# Heavy- and light-chain substitutions in an antibody Fv against a GYD domain-containing protein

## Target and site

The target is a GYD domain-containing protein, and the chain modelled here may be only one domain of it.

Target sequence: MTTYVLLLNWTELGIRNVRESPKRLDAARRQLEEMGGSFKDFYLTMGEHDMVAICEAPDDAVAARFAITLGMNGNVRTRTLKAFPEAAYRELIGTL

The binder is an antibody Fv, a heavy and a light variable domain, each numbered sequentially along its own chain.

Starting design: VH: QVQLQESGPGLVAPSQSLSITCTVSGFSYTYDSDNWVRQPPGKGLEWLGMINIKGGTFYNSALKSRLSISKDNSKSQVFLKMNSLHTDDTARYYCARKDNFAMLYWGQGTTLTVSS VL: DIVLTQSPASLSASVGETVTITCRASGNILGWVAWYQQKQGKSPQLLVYYASNLEDGVPSRFSGSGSGTQYSLKINSLQPDDFGSYYCQHTLASPYTFGGGTKLEIK

The two are predicted to dock like this:
């Protein structure tokens, strides 16, 4: 399982229908689960991004399909970071 | 192209178990899950359950206690097992491969008759 | 579980007519609707995915639309080959339930 950080912003459509945002989150969580991944954390944020999600997916192709599918709904735009959890970070640095 | 082919017993007695095999051939760039769907004679489609790429299984709520879906990746096969058969389980059983959005590839289906 | 109510259950129409089949969901399915055609004795074939996207090879006289809980399949200029049954399905999240079907007969 690989960790991803999704940085999300509402589009104009997404913010106009923001009352549906929790339902869209619940649907997205289930869809990622059914693809073999999971949500680890979700935050409504203030600043340059509207929401941040910490996700796991079995591989980059699954993570990419999930992020693209979110964008296709027209409610959010995503920026995706592939992430190394602390243990993996320590191991990676230890090889230098 | 992806091709799916179901094979099953055809005729089974009530209270027995059903085992159907879906054999998948060809290559798919887009693939989310393999799904089982049945259609009783003259009636509509009923989704039974699915198995995702990682082996996670999800089932029709009303049938969950009787269903088991598994796969063997080395043989490119997906299996449906259904226990405690009733005459109402008489139907054509399909396997279908879902991409991100829909059931894109379907087998031809295999007919199960549950009769004494 | 989301229930799809499809209407009409059966429909007769003449070649050249335009018909519309509707699918109402018991909850918001956020555009996650597929439409299938099933000719008698054959497997279902995908027509439309994600409410309005036409599958490759499907004639442009077919179109899908809708949002929220209301979705439709429209067939313009009905052809004899369009005879058969039509099903909606949601794919928002499992269970991926189907509508009850619409049998389309050509007069």
């Amino acid at each position: 399982m690989t960790t991803y950080v999704l940085l999300l912003n509402w589009t104009e459509l997404g913010i106009r229908n923001v009352r549906e945002s929790p339902k869209r989150l619940d649907a997205a969580r289930r869809q990622l689960e059914e693809m073999g991944g999971s949500f680890k954390d979700f935050y409504l944020t203030m600043g340059e991004h509207d929401m941040v999600a910490i996700c796991e997916a079995p591989d980059d192709a699954v993570a990419a399909r999930f992020a693209i599918t979110l964008g296709m709904n027209g409610n959010v735009r995503t920026r995706t970071l592939k992430a190394f959890p602390e243990a993996a970070y320590r191991e990676l640095i230890g090889t230098l | 192209q992806v091709q799916l082919q179901e094979s099953g017993p055809g005729l089974v007695a009530p209270s027995q178990s059903l085992s159907i095999t879906c054999t998948v051939s060809g290559f798919s760039y887009t693939y989310d899950s393999d799904n089982w769907v049945r259609q009783p004679p003259g009636k509509g489609l009923e989704w039974l359950g699915m198995i995702n790429i990682k082996g996670g299984t999800f089932y029709n709520s009303a049938l969950k206690s009787r269903l088991s879906i598994s796969k063997d990746n080395s043989k490119s096969q997906v299996f449906l097992k259904m226990n405690s058969l009733h005459t109402d389980d008489t139907a054509r059983y399909y396997c279908a491969r879902k991409d991100n959005f829909a059931m894109l590839y379907w087998g031809q289906g295999t007919t199960l008759t549950v009769s004494s | 579980d989301i229930v799809l109510t499809q209407s009409p259950a059966s429909l007769s129409a003449s070649v050249g007519e335009t018909v519309t089949i509707t699918c109402r969901a018991s909850g918001n399915i956020l555009g996650w609707v597929a439409w299938y055609q099933q000719k008698q004795g054959k497997s279902p074939q995908l027509l439309v995915y994600y409410a309005s996207n036409l599958e490759d090879g499907v004639p442009s006289r077919f179109s899908g639309s809708g949002s929220g809980t209301q979705y439709s399949l429209k067939i313009n200029s009905l052809q004899p080959d369009d005879f058969g049954s039509y099903y909606c399905q949601h794919t928002l999240a499992s269970p991926y339930t189907f509508g009850g079907g619409t049998k389309l007969e050509i007069k």

Structures and outcomes alike are computed, not measured: the effects described are what a structure prediction model expects, and real binding may differ.

The site lies mostly on helices, with A27, R30, Q31, E33, E34, M35, V62, R65, T69 and M72 of the target, and is completed by the loop residues M1, G36, P58 and N73. It mixes charged side chains with nonpolar ones. In the starting design, heavy M50, N52 and F58 gather around target E34, heavy K54 lies against P58, and heavy N100 and F101 reach T69 and M72. Light W32 covers Q31 and T69, light Y50 meets N73, and light L92, A93, S94 and Y96 line up along A27, R30, Q31 and E34.

Each candidate below is compared with the running best, which at first is the starting design.

## Light chain: S to K at position 94

Light S94, in CDR-L3, hydrogen-bonds through its backbone to target R30 and E34, and through its side chain to E34. The substitution puts a long, positively charged lysine there. Predicted binding is far weaker, and the running best stays as it is. The model finds no reliable placement for K94. A likely reason is that lysine brings bulk and a positive charge close to R30, which is also positive.

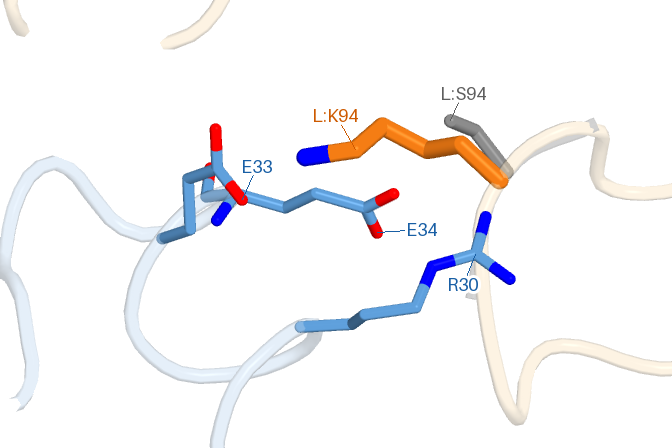
Light S94K laid onto the earlier design's pose, with the old side chain in gray, the new one in orange and target R30, E33 and E34 in blue. Each close-up shows one of several predicted models, with close polar atoms joined by dashes; only those that persist from model to model count as bonds in the text.

## Light chain: L to F at position 92

Light L92, also in CDR-L3, rests on target A27 and hydrogen-bonds to Q31 through its backbone. The substitution trades leucine for the larger, aromatic phenylalanine. This candidate is predicted to bind worse, so the running best is kept. No trustworthy position emerges for F92. The ring may simply be too large for the space beside A27.

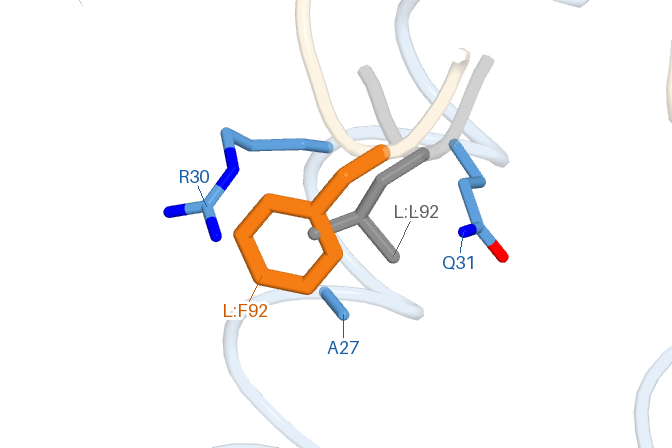
Light L92F beside target A27, R30 and Q31.

## Heavy chain: N to Q at position 52 and F to I at position 58; light chain: A to G at position 93

Three substitutions come together. Heavy N52, in CDR-H2, hydrogen-bonds through its side chain to the backbone of target E34; heavy F58, in the same loop, lies against E34; light A93 sits on R30. The candidate is predicted to bind far worse and is set aside. None of the three new residues is placed with confidence, and this candidate alone cannot show which substitution matters most.

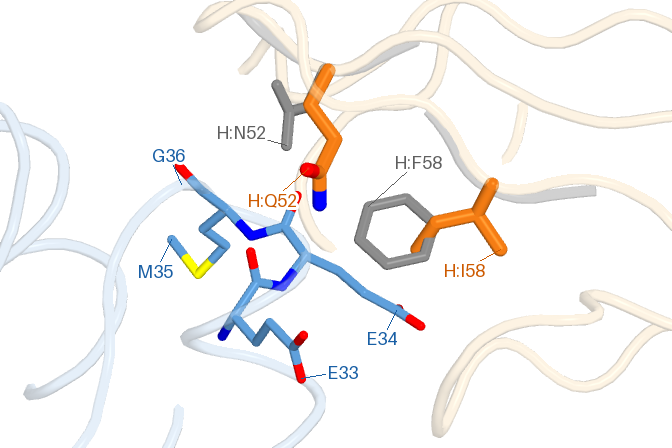
Heavy N52Q and F58I laid onto the earlier design's pose, near target E33, E34, M35 and G36.

## Heavy chain: N to Q at position 52

Here the heavy N52 substitution is made alone, replacing the side chain that hydrogen-bonds to the backbone of target E34. Predicted binding is again far weaker, and the running best does not change. The model cannot settle where Q52 goes. Glutamine carries the same amide group as asparagine on a longer side chain, so the extra length is the probable problem. This one substitution is enough to account for a large loss in the previous candidate.

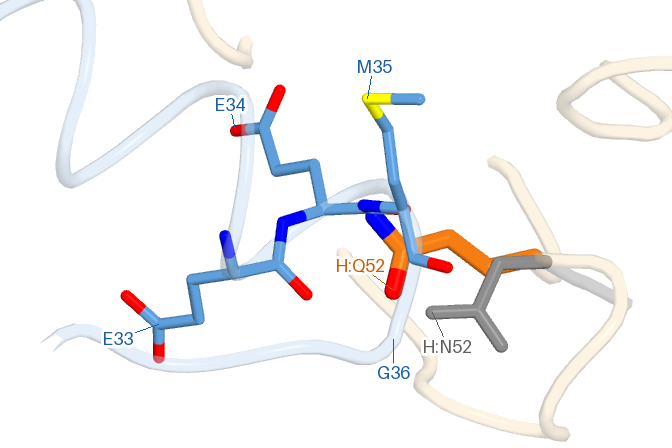
Heavy N52Q alone, laid onto the earlier design's pose, near target E33, E34, M35 and G36.

## Heavy chain: D to N at position 32 and N to Q at position 52; light chain: Y to R at position 96

Heavy D32, in CDR-H1, makes only slight contact with target E34 and M35. Heavy N52 holds the backbone of E34, and light Y96, in CDR-L3, hydrogen-bonds to E34. With all three replaced, the candidate is predicted to bind far worse, and it is not carried forward. The new residues have no dependable placement. N52Q is already costly alone, so the effects of D32N and Y96R stay hidden.

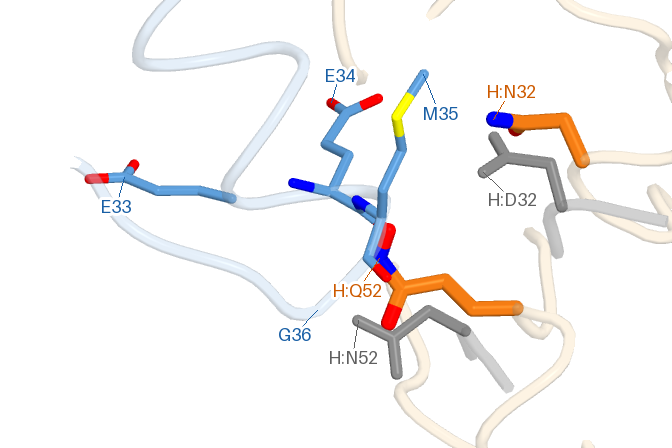
Heavy N52Q and D32N near target E33, E34, M35 and G36.

## Heavy chain: Y to L at position 31 and K to F at position 54; light chain: L to K at position 92

Heavy Y31, in CDR-H1, grazes target R65; heavy K54, in CDR-H2, lies against P58; light L92 rests on A27 and bonds to Q31 through its backbone. The combined candidate has far weaker predicted binding than the running best, which stands. No new contacts can be read with confidence. A charged lysine is probably a poor replacement for leucine against A27, but the share of each substitution is unknown.

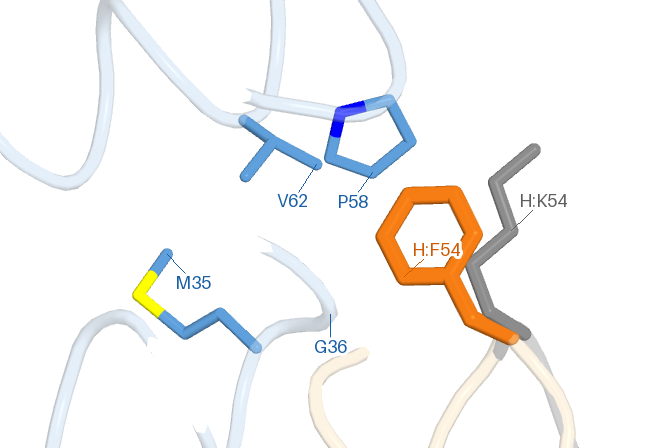
Heavy K54F laid onto the earlier design's pose, near target M35, G36, P58 and V62.

## Heavy chain: F to E at position 58; light chain: W to S at position 32 and Y to K at position 96

Heavy F58 lies against target E34, light W32, in CDR-L1, covers Q31 and T69, and light Y96 hydrogen-bonds to E34. Replacing all three gives a candidate predicted to bind far worse, and the running best remains. The model offers no firm position for any of the new side chains. E58 would place a negative charge next to the negative E34, a plausible contributor, though the three effects cannot be separated here.

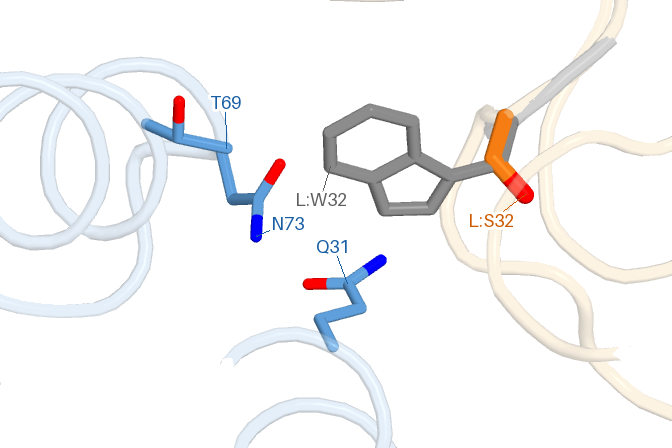
Light W32S laid onto the earlier design's pose, near target Q31, T69 and N73.

## Heavy chain: F to Y at position 58

Heavy F58, which lies against target E34, is now changed alone, to another aromatic residue. Predicted binding is essentially unchanged, and the substitution is not adopted. Y58 still lies against E34. Elsewhere, heavy Y29 and Y31 gain backbone hydrogen bonds to R65, and heavy N52 adds packing on E34, with no net benefit predicted. Keeping the aromatic ring probably explains why so little is lost.

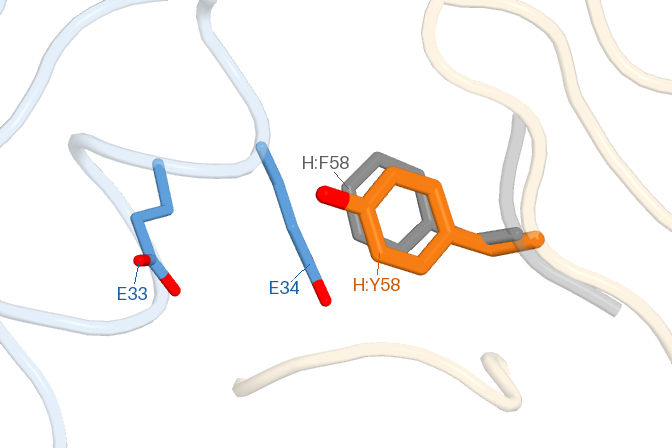
Heavy F58Y beside target E33 and E34.

## Light chain: Y to K at position 96

Light Y96, hydrogen-bonded to target E34, becomes lysine with nothing else altered. The candidate is predicted to bind about as well as the running best, which is retained. K96 forms a salt bridge with E34, and heavy Y31 gains a backbone hydrogen bond to R65. One polar interaction with E34 has apparently been exchanged for another, as fits a positive side chain facing a negative one. In the earlier trio containing Y96K, the loss therefore probably lies with F58E, W32S or the combination.

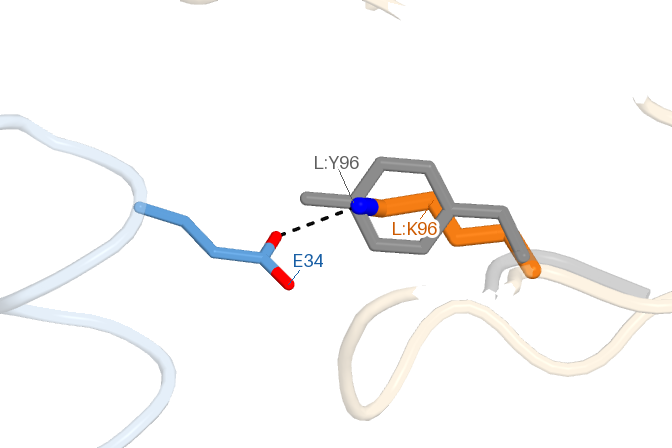
Light Y96K facing target E34.

## Heavy chain: F to L at position 58; light chain: Y to F at position 50 and P to I at position 95

Heavy F58 lies against target E34. Light Y50, in CDR-L2, both packs on N73 and hydrogen-bonds to it, while light P95 has no steady contact with the target. Together, the three substitutions lead to far weaker predicted binding, and the running best holds. None of the new residues settles into a reliable position. Leucine lacks the aromatic ring that F58Y preserved, which may contribute, but the other two changes could matter as much.

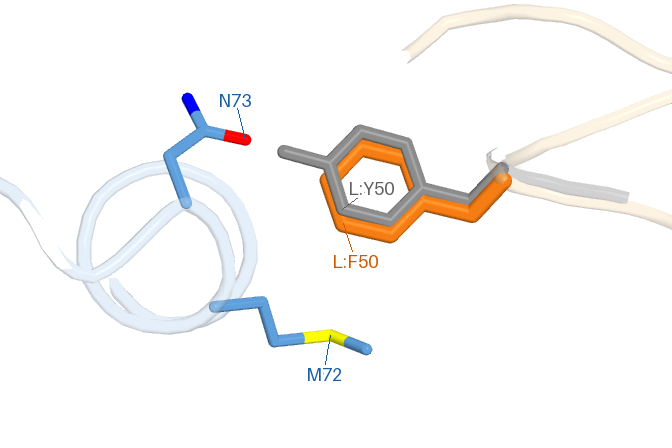
Light Y50F laid onto the earlier design's pose, near target M72 and N73.

## Heavy chain: N to R at position 100 and F to S at position 101; light chain: Y to S at position 96

Heavy N100, in CDR-H3, hydrogen-bonds to target T69, its neighbor F101 packs on M72, and light Y96 hydrogen-bonds to E34. The triple candidate is predicted to bind worse, and it is dropped. The new side chains are not placed confidently. Serine is too small and polar to replace phenylalanine's packing on M72, a likely part of the loss, though no single substitution can be held responsible.

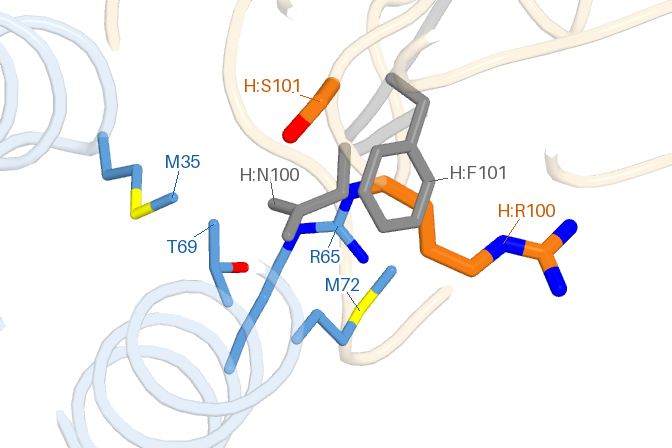
Heavy N100R and F101S near target M35, R65, T69 and M72.

## Heavy chain: D to V at position 32

Heavy D32, which only skims target E34 and M35, is replaced by valine. The candidate is predicted to bind better and becomes the running best, so V32 is carried forward. V32 now packs on M35, heavy N52 gains a side-chain hydrogen bond to the backbone of E33, and light Y96 packs on E34. The likely reason is that nonpolar valine suits M35, whereas aspartate put a negative charge near E34.

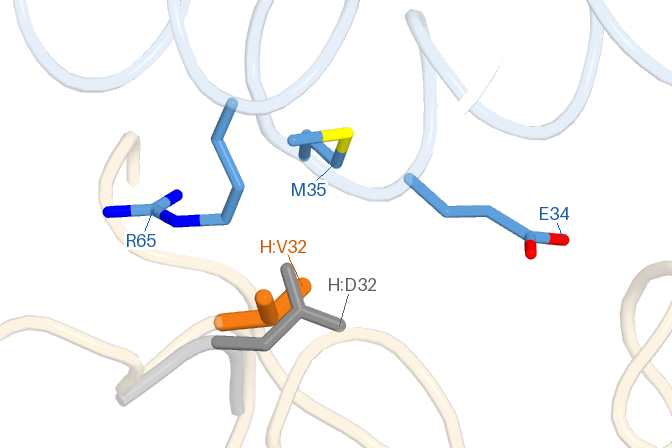
Heavy D32V near target E34, M35 and R65.

## Heavy chain: K to V at position 54

In the running best, heavy K54 lies against target G36 and P58. Valine takes its place. Predicted binding is stronger, and V54 joins V32 in the new running best. The residues touched are the same two, G36 and P58, so the contact list alone does not explain the gain. A compact nonpolar side chain probably suits proline better than a charged one does.

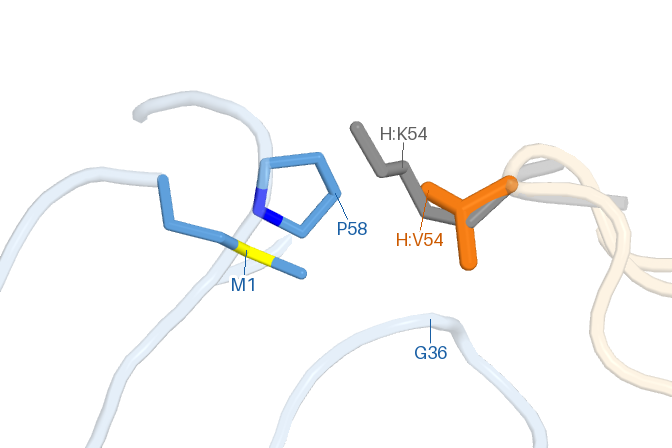
Heavy K54V near target M1, G36 and P58.

## Heavy chain: M to H at position 50

Heavy M50, in CDR-H2, packs on target E34, and histidine is substituted for it. The candidate is predicted to bind far worse, leaving the running best in place. H50 still packs on E34, and heavy I53, heavy F101 and light L30 pick up contacts with P58, T69 and K23. However, heavy V32 loses M35, heavy F58 loses E33 and light Y50 loses its packing on M72. The more polar histidine may fit this position poorly, but the contacts only partly explain so large a drop.

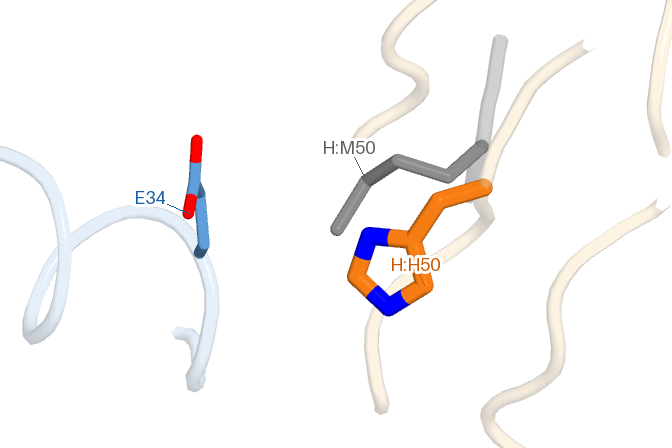
Heavy M50H beside target E34.

## Light chain: L to D at position 30, G to N at position 31 and Y to W at position 50

Light L30, in CDR-L1, touches target R24 and N73 only lightly, and G31 has no steady contact. Light Y50 packs on M72 and hydrogen-bonds to its backbone and to N73. With all three substitutions, the candidate is predicted to bind better, and all three are carried forward. D30 hydrogen-bonds to N73 through its backbone, N31 also hydrogen-bonds to N73, and W50 packs on M72 and N73; light S94 loses a hydrogen bond to R30. Polar N31 plausibly suits N73, but the gain belongs to the set.

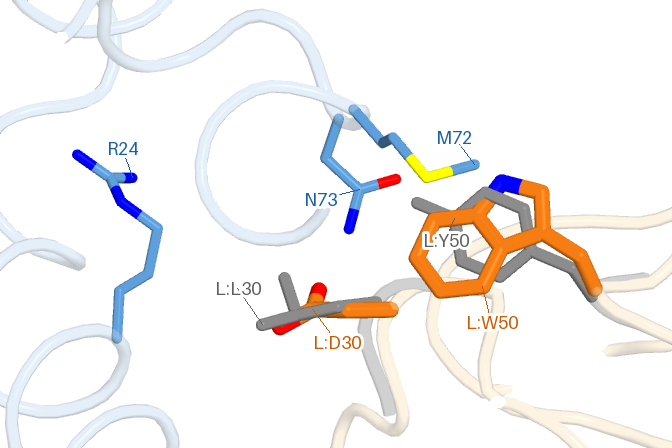
Light Y50W and L30D near target R24, M72 and N73.

## Heavy chain: S to T at position 28, Y to E at position 29 and L to P at position 104

Heavy S28, in CDR-H1, and L104, in CDR-H3, have no steady contact with the target, and heavy Y29 just brushes R65. The candidate carrying all three substitutions is predicted to bind better and becomes the running best. None of T28, E29 and P104 makes a steady contact with the target. The contacts therefore leave the improvement unexplained, and it cannot be assigned to any one of the three.

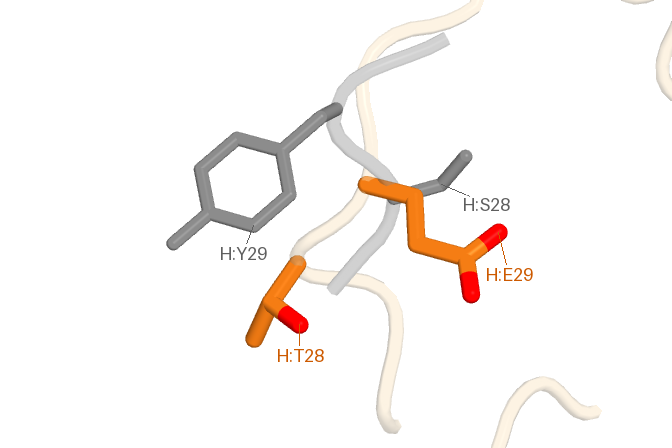
Heavy Y29E and S28T, with no target residue close enough to be drawn.

## Light chain: E to A at position 55

Light E55, in CDR-L2, has no steady contact with the target, and the substitution shortens it to alanine. Predicted binding stays about level, so the running best is unchanged. A55 touches nothing on the target either, although heavy N52 gains a side-chain hydrogen bond to the backbone of E34. A small effect is unsurprising for a side chain outside the contact area.

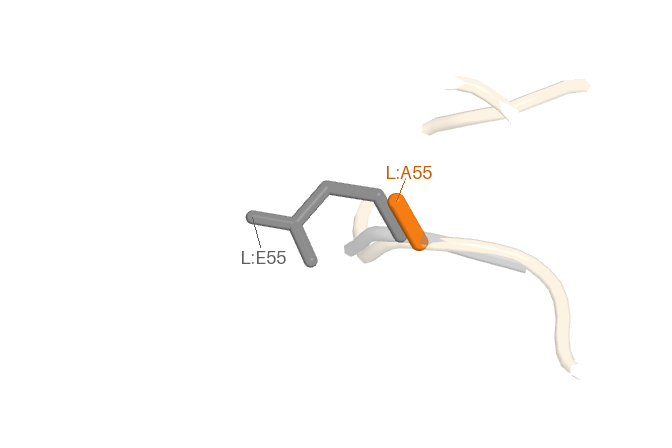
Light E55A, with no target residue close enough to be drawn.

## Light chain: W to E at position 50

Light W50 packs on target M72 and N73 in the running best, and glutamate now replaces it. This candidate is predicted to bind far worse, and W50 is kept. E50 has only marginal contact with M72, and the hydrogen bond from light N31 to N73 disappears. The probable reason is that a smaller, charged side chain cannot replace a broad aromatic one against methionine.

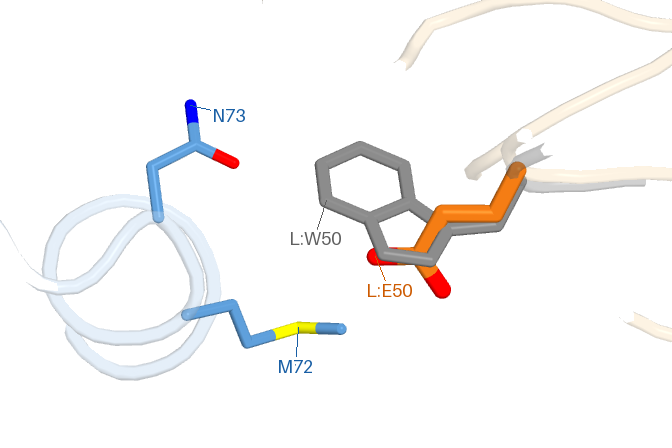
Light W50E near target M72 and N73.

## The overall best design

The best design combines heavy T28, E29, V32, V54 and P104 with light D30, N31 and W50. It is predicted to bind far better than the starting design, with a confidently modelled interface.

Final design: VH: QVQLQESGPGLVAPSQSLSITCTVSGFTETYVSDNWVRQPPGKGLEWLGMINIVGGTFYNSALKSRLSISKDNSKSQVFLKMNSLHTDDTARYYCARKDNFAMPYWGQGTTLTVSS VL: DIVLTQSPASLSASVGETVTITCRASGNIDNWVAWYQQKQGKSPQLLVYWASNLEDGVPSRFSGSGSGTQYSLKINSLQPDDFGSYYCQHTLASPYTFGGGTKLEIK

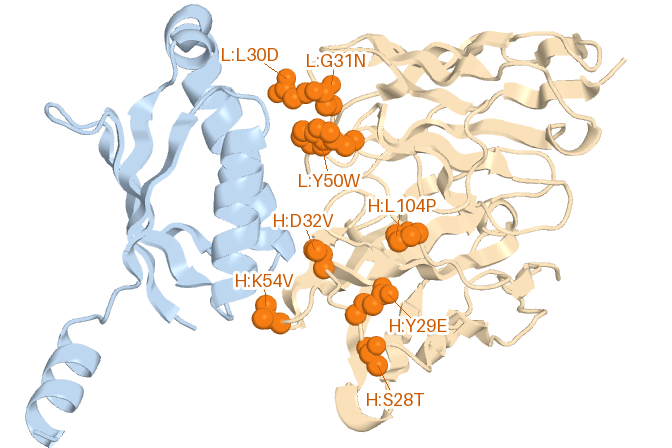
The whole final complex, with the target in pale blue, the binder in pale orange and the side chains that differ from the start as orange spheres.

## What this target wants from a binder

The predictions favor a heavy chain that puts small nonpolar side chains against the nonpolar parts of the site: valine at 32 on target M35, and valine at 54 on G36 and P58. Heavy N52 should stay asparagine, since its side chain reaches the backbone at E33, and glutamine is costly even alone. Heavy M50 is also best kept. At heavy 58 an aromatic residue is the safer choice: tyrosine matches phenylalanine, while isoleucine, leucine and glutamate appear only in losing combinations. Heavy N100 and F101 cover R65, T69 and M72, but their individual worth is untested.

On the light chain, an aromatic residue at 50 is favored over M72 and N73. Tryptophan belongs to an improved set and glutamate fails alone, though phenylalanine fell within a losing trio. Polar N31, with the backbone of D30, serves N73. Leucine at 92 suits A27 better than phenylalanine does, and S94 should stay small and uncharged beside R30. Position 96 needs a partner for E34, a role that tyrosine and lysine fill about equally well. W32 covers Q31 and T69 and is prudent to keep, although its loss was never tested alone.

The clearest things to avoid are extra length at heavy 52, lysine at light 94 and a negative charge at light 50. Changes away from the contact area can still matter: one such set improved the prediction for reasons the contacts do not reveal.